Minibinder swaps against a histidine-containing phosphotransfer protein

The starting design is a 63-residue minibinder that lays two helices against a largely helical face of a histidine-containing phosphotransfer protein from Trebouxiophyceae. All structures and binding outcomes here are computed, not measured.

Target: MAAAAAAVEASIQQLLAQSVQEGLLDDQFLQLIQLQDESNPDFVLEVVELYFEDSATKIDTLQQKLAEAAPSYAQVDALVHQFKGSSASFGAHTMAMLCVQLRDACHAHNQAACQQLVAQLRDSFAVLKARLEQFMALETQRKQLGGQ

Starting binder: MSEEELTEKEERELEILVKFFAALYKNTGDEEEVIEDMKDWLGSMGNKKFIEEFEKKFKEKIK

Structure prediction before any mutation:
């Protein structure tokens, strides 16, 4: 039991370290983890869910706007600026960097490049979602083994 | 229409976001930047009550 809990803790730390090394997450996300305590034991889960809901909506909206024959690049730029802000605040580094690239393509009025970058945002979001689901599953295991 | 109260879900979300952004404030020290980042996160231009309550509780939390 004690050895199993230590092994799960090691797996969590390795997953977080790997995610930061890959640039998928950064130290802002690690700050989020520090906020979880007994008074709000689901805090990380709740913030992650808010980010996922917001991000999925923004990606869908960007895809729709950029599929128009004459996209409004001002509206796209404003939305991508917001998406960069939420991604940076959450600690989703790759998502934030893709938003920077999308803003550049938007300023160039390059519809094809914008559409490709939205596809990359969707793919990166799927990777991030899978990684954070893995993290949350390990957290649940740790809590059960640690005498919760 | 009439001034709406926050739903139970919105109050829970508010509590979470205030705690989250208060922690981000400790890293930056810039109150105005943190409030703007929260507004950018939600993308909600029409939810004035939520934003008003966030600013109030956030400022109380960082004192």
């Amino acid at each position: 039991m004690a050895a199993a809990a230590a092994a799960v803790e090691a797996s969590i730390q390795q997953l977080l370290a790997q995610s930061v090394q890959e640039g998928l997450l950064d130290d802002q996300f690690l700050q989020l983890i520090q906020l979880q305590d007994e008074s709000n034991p689901d805090f990380v889960l709740e913030v992650v869910e808010l980010y996922f809901e917001d991000s999925a909506t923004k990606i869908d909206t960007l895809q729709q706007k950029l599929a128009e024959a004459a996209p409004s690049y001002a509206q796209v730029d404003a939305l991508v600026h917001q998406f960069k802000g939420s991604s940076a605040s959450f600690g989703a580094h790759t998502m934030a960097m893709l938003c920077v690239q999308l803003r550049d393509a938007c300023h160039a009025h390059n519809q094809a490049a914008c559409q490709q970058l939205v596809a990359q945002l969707r793919d990166s979001f799927a990777v991030l979602k899978a990684r954070l689901e893995q993290f949350m599953a390990l957290e649940t295991q740790r809590k059960q083994l640690g005498g919760q | 229409m009439s001034e709406e109260e926050l739903t139970e879900k919105e109050e829970r979300e508010l509590e979470i976001l205030v705690k989250f952004f208060a922690a981000l404030y400790k890293n930056t020290g810039d109150e105005e930047e943190v409030i703007e980042d929260m507004k950018d996160w939600l993308g909600s231009m029409g939810n004035k009550k939520f934003i008003e309550e966030f600013e109030k509780k956030f400022k109380e939390k960082i004192k």

On the binder's first helix, I16, L17, F20 and A23 cover a hydrophobic patch formed by target L32, L35, F43 and L50, while R12 and K19 pair with nearby acidic residues. From the second helix, W41 reaches target V47, Y51, S86, S89 and F90. Each trial swaps binder residues in the reference, meaning the best design so far.

Trial 1 combines E13->D, K19->R and N27->R. E13 rests on target L50, K19 meets target L35, D37 and F43, and N27 grazes target Q31. The variant is predicted to bind about as tightly as the reference, which stays. R19 and R27 hydrogen-bond to target N40 and Q28, perhaps offsetting the lost salt bridge and the shorter reach of D13.

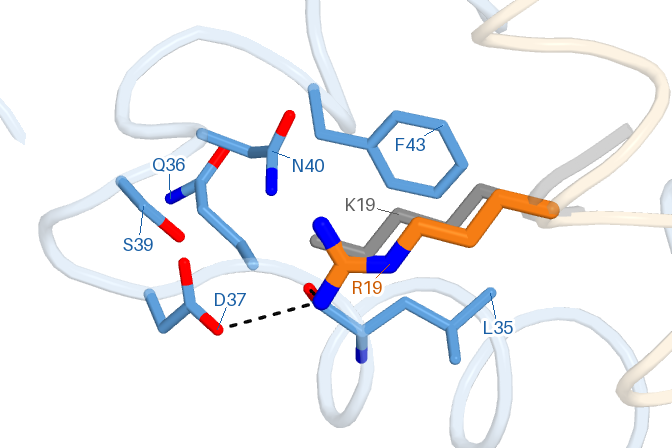
K19->R near target L35, D37, N40 and F43, with the old side chain gray, the new one orange and target residues blue. In every panel, a dashed line is a polar contact in that particular model; a bond that most other predictions lack is treated as absent in the text.

Trial 2 makes K19->R, F20->L and L42->V. K19 pairs with target D37, F20 lies against target L32 and S89, and L42 has no stable contact. The predicted verdict is improvement, and all three carry forward. R19 bonds to target N40 and E46, L20 meets target L32 and F43, and binder I16 gains target V47 and L50. The helix may sit more snugly, though no swap can be credited alone.

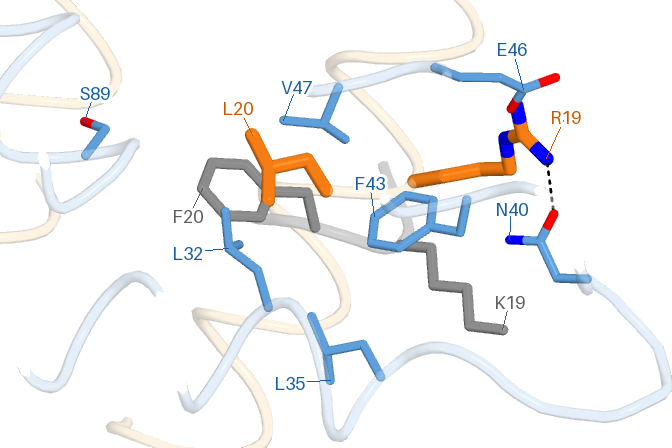
K19->R and F20->L among target L32, N40, F43 and E46.

Trial 3 is W41->L. The tryptophan contacts target L50, Y51, S86 and S89 and hydrogen-bonds to target D54. The swap is expected to weaken binding greatly. No reliable pose emerges, probably because leucine supplies neither the broad ring nor its hydrogen-bond donor.

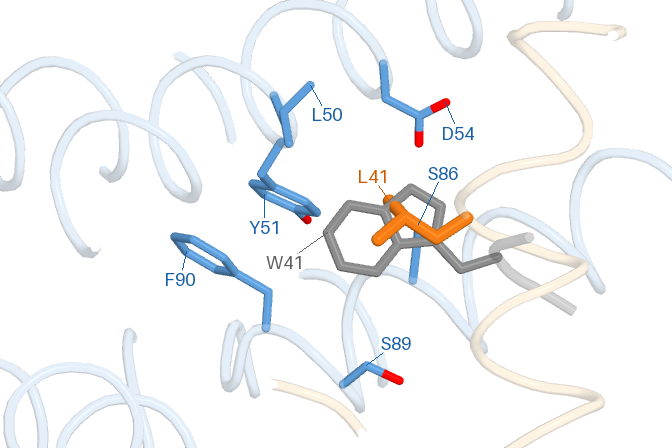
W41->L beside target L50, Y51, D54 and S89.

Trial 4 joins F21->Y, N27->R and D37->N. F21 touches target S89, N27 skims target L35, and binder D37 sits on target G85 while pairing with target K84. This variant is predicted to bind more tightly than the reference, and replaces it. Y21 and R27 add hydrogen bonds to target S89 and Q34, which may outweigh the salt bridge that N37 gives up.

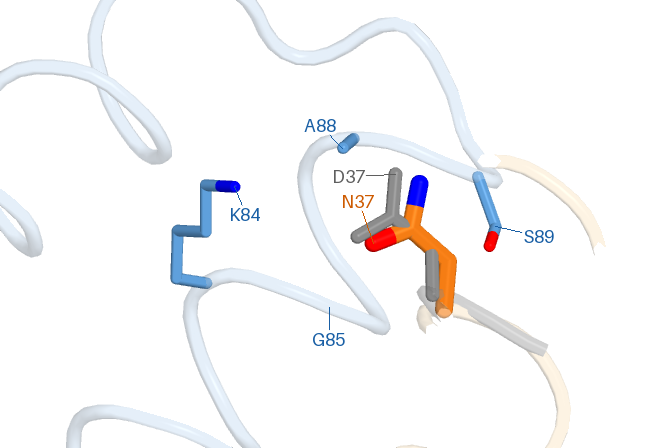
D37->N beside target K84 and G85.

Trial 5 makes E3->D at a loop position with no lasting target contact. The computed verdict is essentially no change, so E3 stays. D3 is also off the interface, which likely explains the indifference.

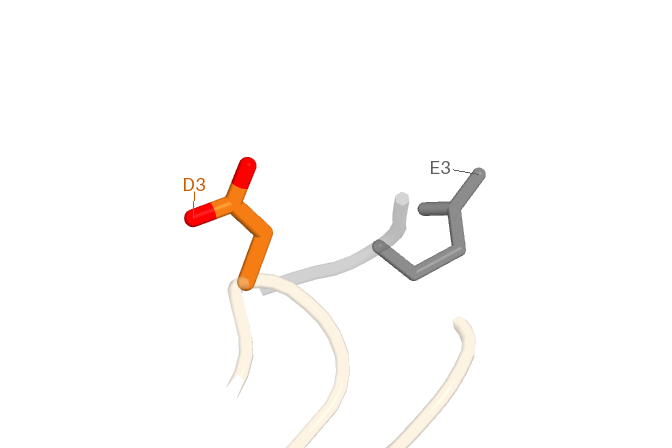
E3->D, with the old binder overlaid on the new pose and no target residue close enough to draw.

Trial 6, W41->M, replaces the ring lying against target L50, Y51, S86 and S89. Binding is expected to weaken sharply. Methionine touches only target D54, without the hydrogen bond, suggesting that a flexible chain cannot stand in for the flat indole.

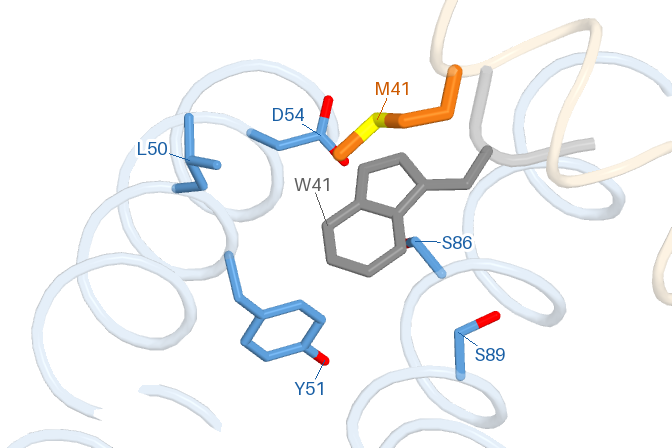
W41->M among target Y51, D54 and S86.

Trial 7 applies L17->V to a leucine resting on target L50. Taken alone, this variant is predicted to bind less tightly than the reference. Valine scarcely reaches that residue and is probably too short to cover it.

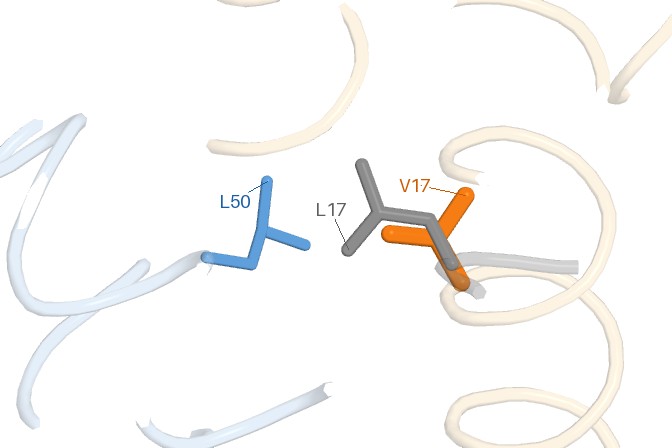
L17->V next to target L50.

Trial 8 combines L17->V, R27->T and W41->S. L17 touches target L50, R27 bonds to target Q34, and W41 fills its site by target Y51 and D54. The predicted verdict is severe impairment. The binder finds no dependable placement; losing the tryptophan is the likeliest cause, given the single swaps there.

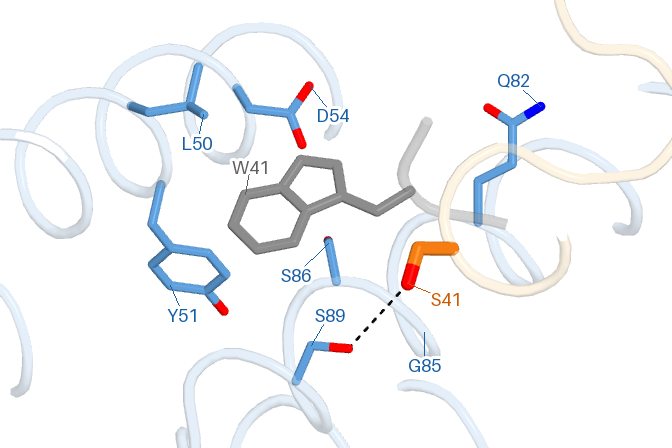
W41->S near target Y51, D54, S86 and S89.

Trial 9 is S44->H, where serine hydrogen-bonds to target K58 and touches target Q82. The swap is expected to weaken binding greatly. Histidine keeps the latter contact but loses the bond, and binder N37 and D40 lose their packing on the target. The larger ring may push the second helix away.

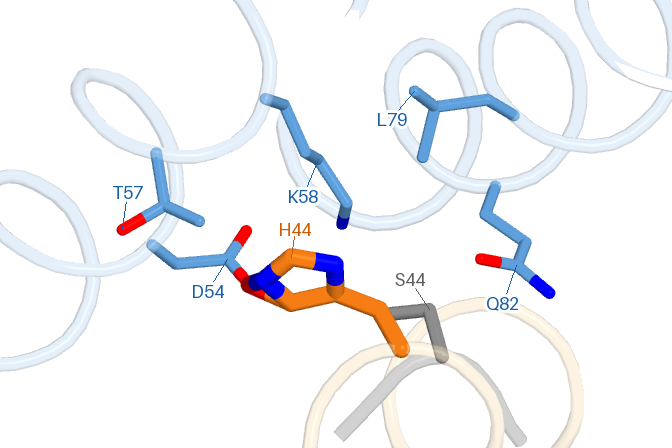
S44->H among target D54, K58 and Q82.

Trial 10 makes I16->Y, where isoleucine nestles against target E46, V47 and L50. The variant is predicted to bind far less tightly than the reference. Tyrosine meets target F43 and E46 and the pose shifts, suggesting too little room for the ring.

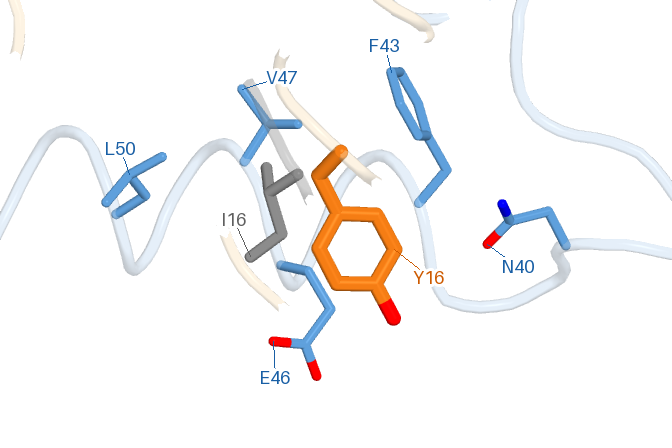
I16->Y among target F43, E46, V47 and L50.

Trial 11 applies N37->T to the asparagine lying on target G85. The modelled verdict is a large impairment. Threonine leaves the glycine and only brushes target S89. Its branched shape may suit this close approach and the helix poorly, though the contacts hardly explain so large a loss.

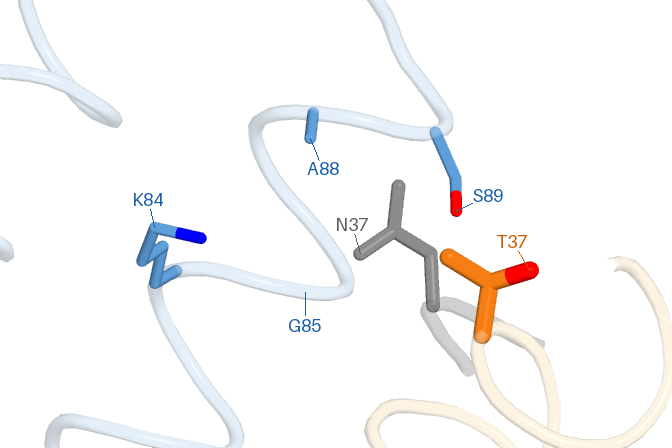
N37->T beside target G85 and S89.

Trial 12 is L20->I, at a leucine touching target F43. The swap is expected to weaken binding. Isoleucine contacts target L32 and V47 instead, and binder R27 and W41 lose their hydrogen bonds. Branching nearer the backbone may alter how the binder seats.

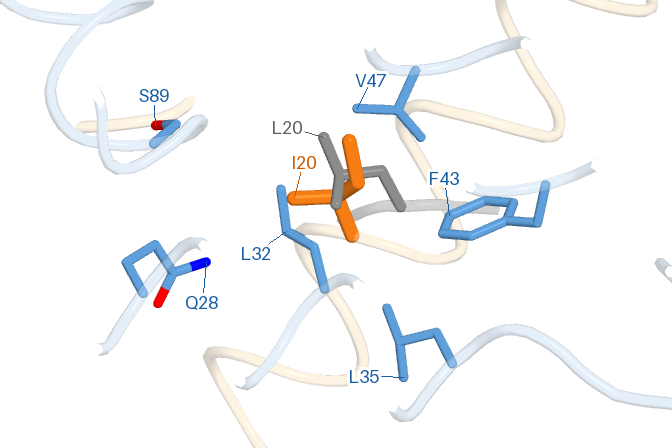
L20->I among target L32, F43 and V47.

Trial 13 combines R12->K, E13->L and R19->A. Both arginines pair with target E46, R19 also bonds to target N40, and E13 lies on target L50 near the like-charged target E53. The variant is predicted to bind much less tightly. K12 keeps its salt bridge and L13 its packing, but A19 touches only target F43. Losing the polar links of R19 may contribute, although that swap is not isolated.

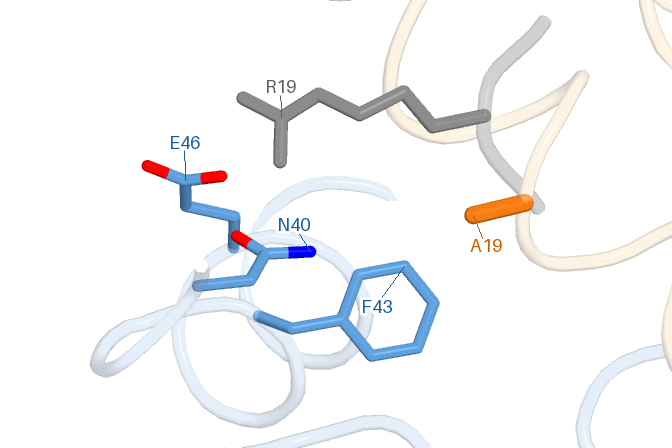
R19->A near target N40, F43 and E46.

Trial 14 makes N37->W, M38->T and W41->V. N37 sits on target G85, M38 grazes target S89, and W41 bonds to target D54. The computed verdict is heavy impairment. No credible pose forms, which again fits a need for the tryptophan at 41.

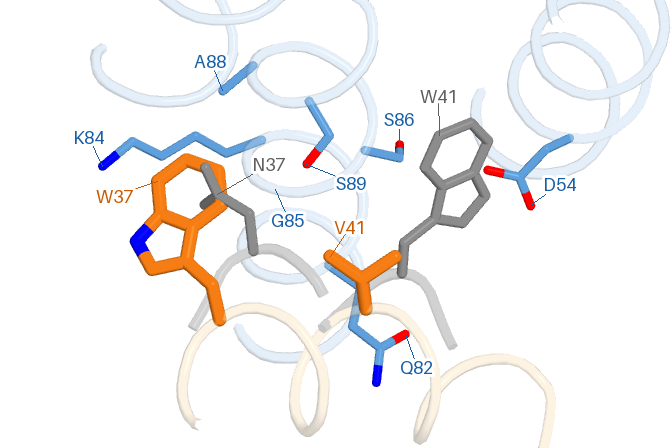
W41->V and N37->W near target D54, G85 and S89.

Trial 15 joins R19->V, L20->I and E36->K. R19 bonds to target N40 and E46, L20 touches target F43, and E36 has no regular partner. The set is expected to weaken binding. V19 and I20 both reach target F43, but the added hydrophobic contact apparently fails to repay the lost polar bonds, and L20->I is already unfavorable alone.

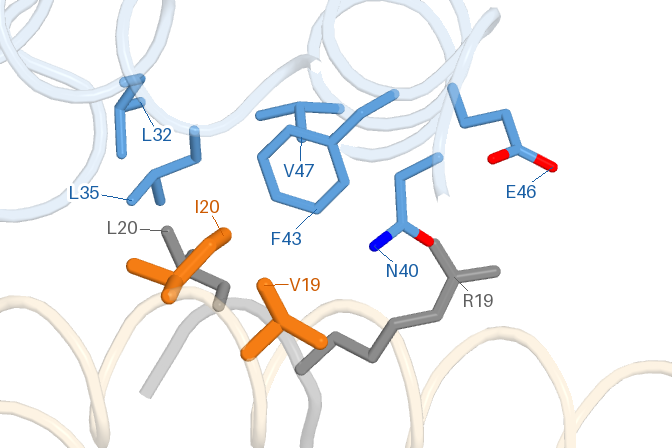
L20->I and R19->V among target L32, N40, F43 and E46.

Trial 16, A23->G, removes a methyl group that rests on target L35. Taken alone, the variant is predicted to bind more tightly, and it becomes the reference. Glycine hardly meets that leucine, while binder R19 gains contact with target F43. Glycine usually destabilizes a helix; a closer approach could compensate, but the contacts do not establish this.

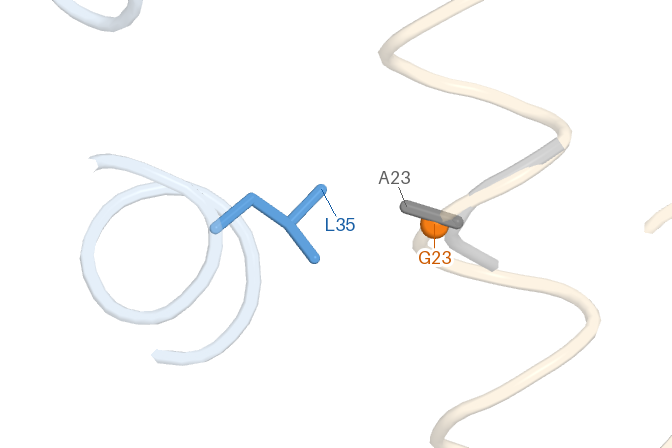
A23->G next to target L35.

Trial 17 combines E13->K, L20->F and L24->V, at residues touching target L50, F43 and L35 respectively. The predicted verdict is strong impairment. K13 keeps its packing and F20 adds contacts, but V24 loses the target, as does N37, and binder D40 drops a hydrogen bond to target H81. The redistributed bulk may unsettle both helices.

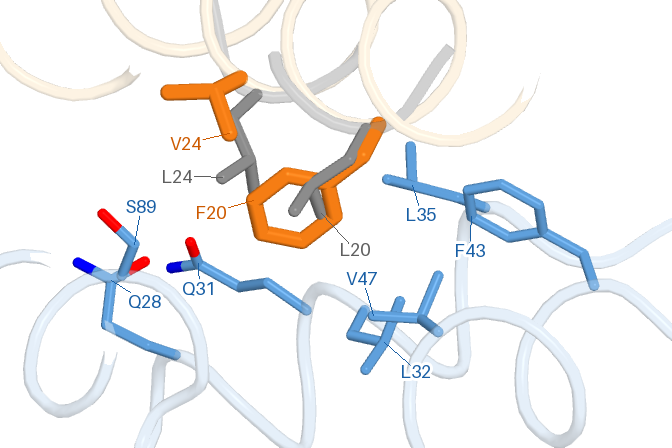
L20->F and L24->V among target L32, L35, F43 and S89.

Trial 18 is T28->S, at a loop residue without a persistent target contact. It is expected to improve binding and is kept. Serine makes no such contact either, so the contacts leave the gain unexplained.

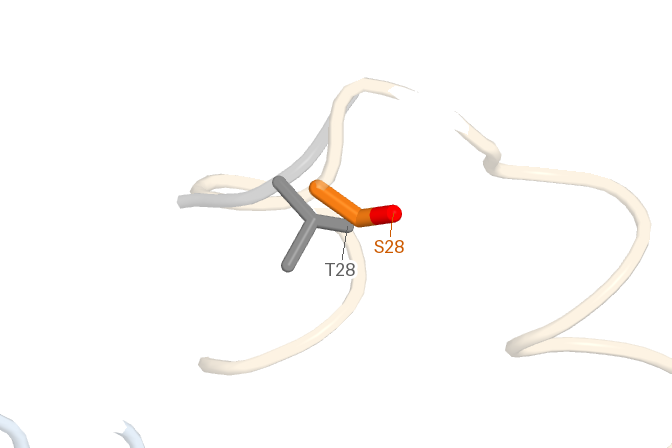
T28->S, with no target residue near enough to draw.

The best design carries K19->R, F20->L, F21->Y, A23->G, N27->R, T28->S, D37->N and L42->V. It is predicted to bind far better than the start, with a confidently modelled interface.

Final binder: MSEEELTEKEERELEILVRLYAGLYKRSGDEEEVIENMKDWVGSMGNKKFIEEFEKKFKEKIK

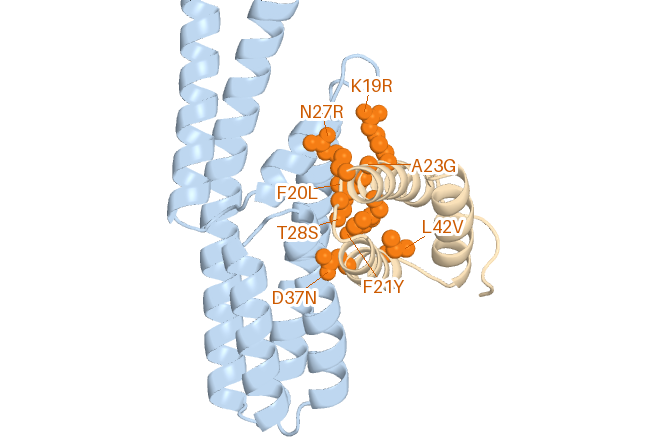
The final complex, with the target pale blue, the binder pale orange and side chains that differ from the start as orange spheres.

The predictions favor, above all, tryptophan at binder position 41, spanning target L50, Y51, S86 and S89 and donating a hydrogen bond to target D54. Beside it they favor compact polar residues: serine at 44 for target K58 and asparagine at 37 over target G85. On the first helix they favor isoleucine at 16 and leucines at 17, 20 and 24 across the hydrophobic patch. Arginines at 19 and 27 and tyrosine at 21 suit its polar rim, although these, like L24, are tested only in combinations. The changes to avoid are replacing W41, putting rings at 16 or 44, and introducing beta-branched side chains at 17, 20 or 37.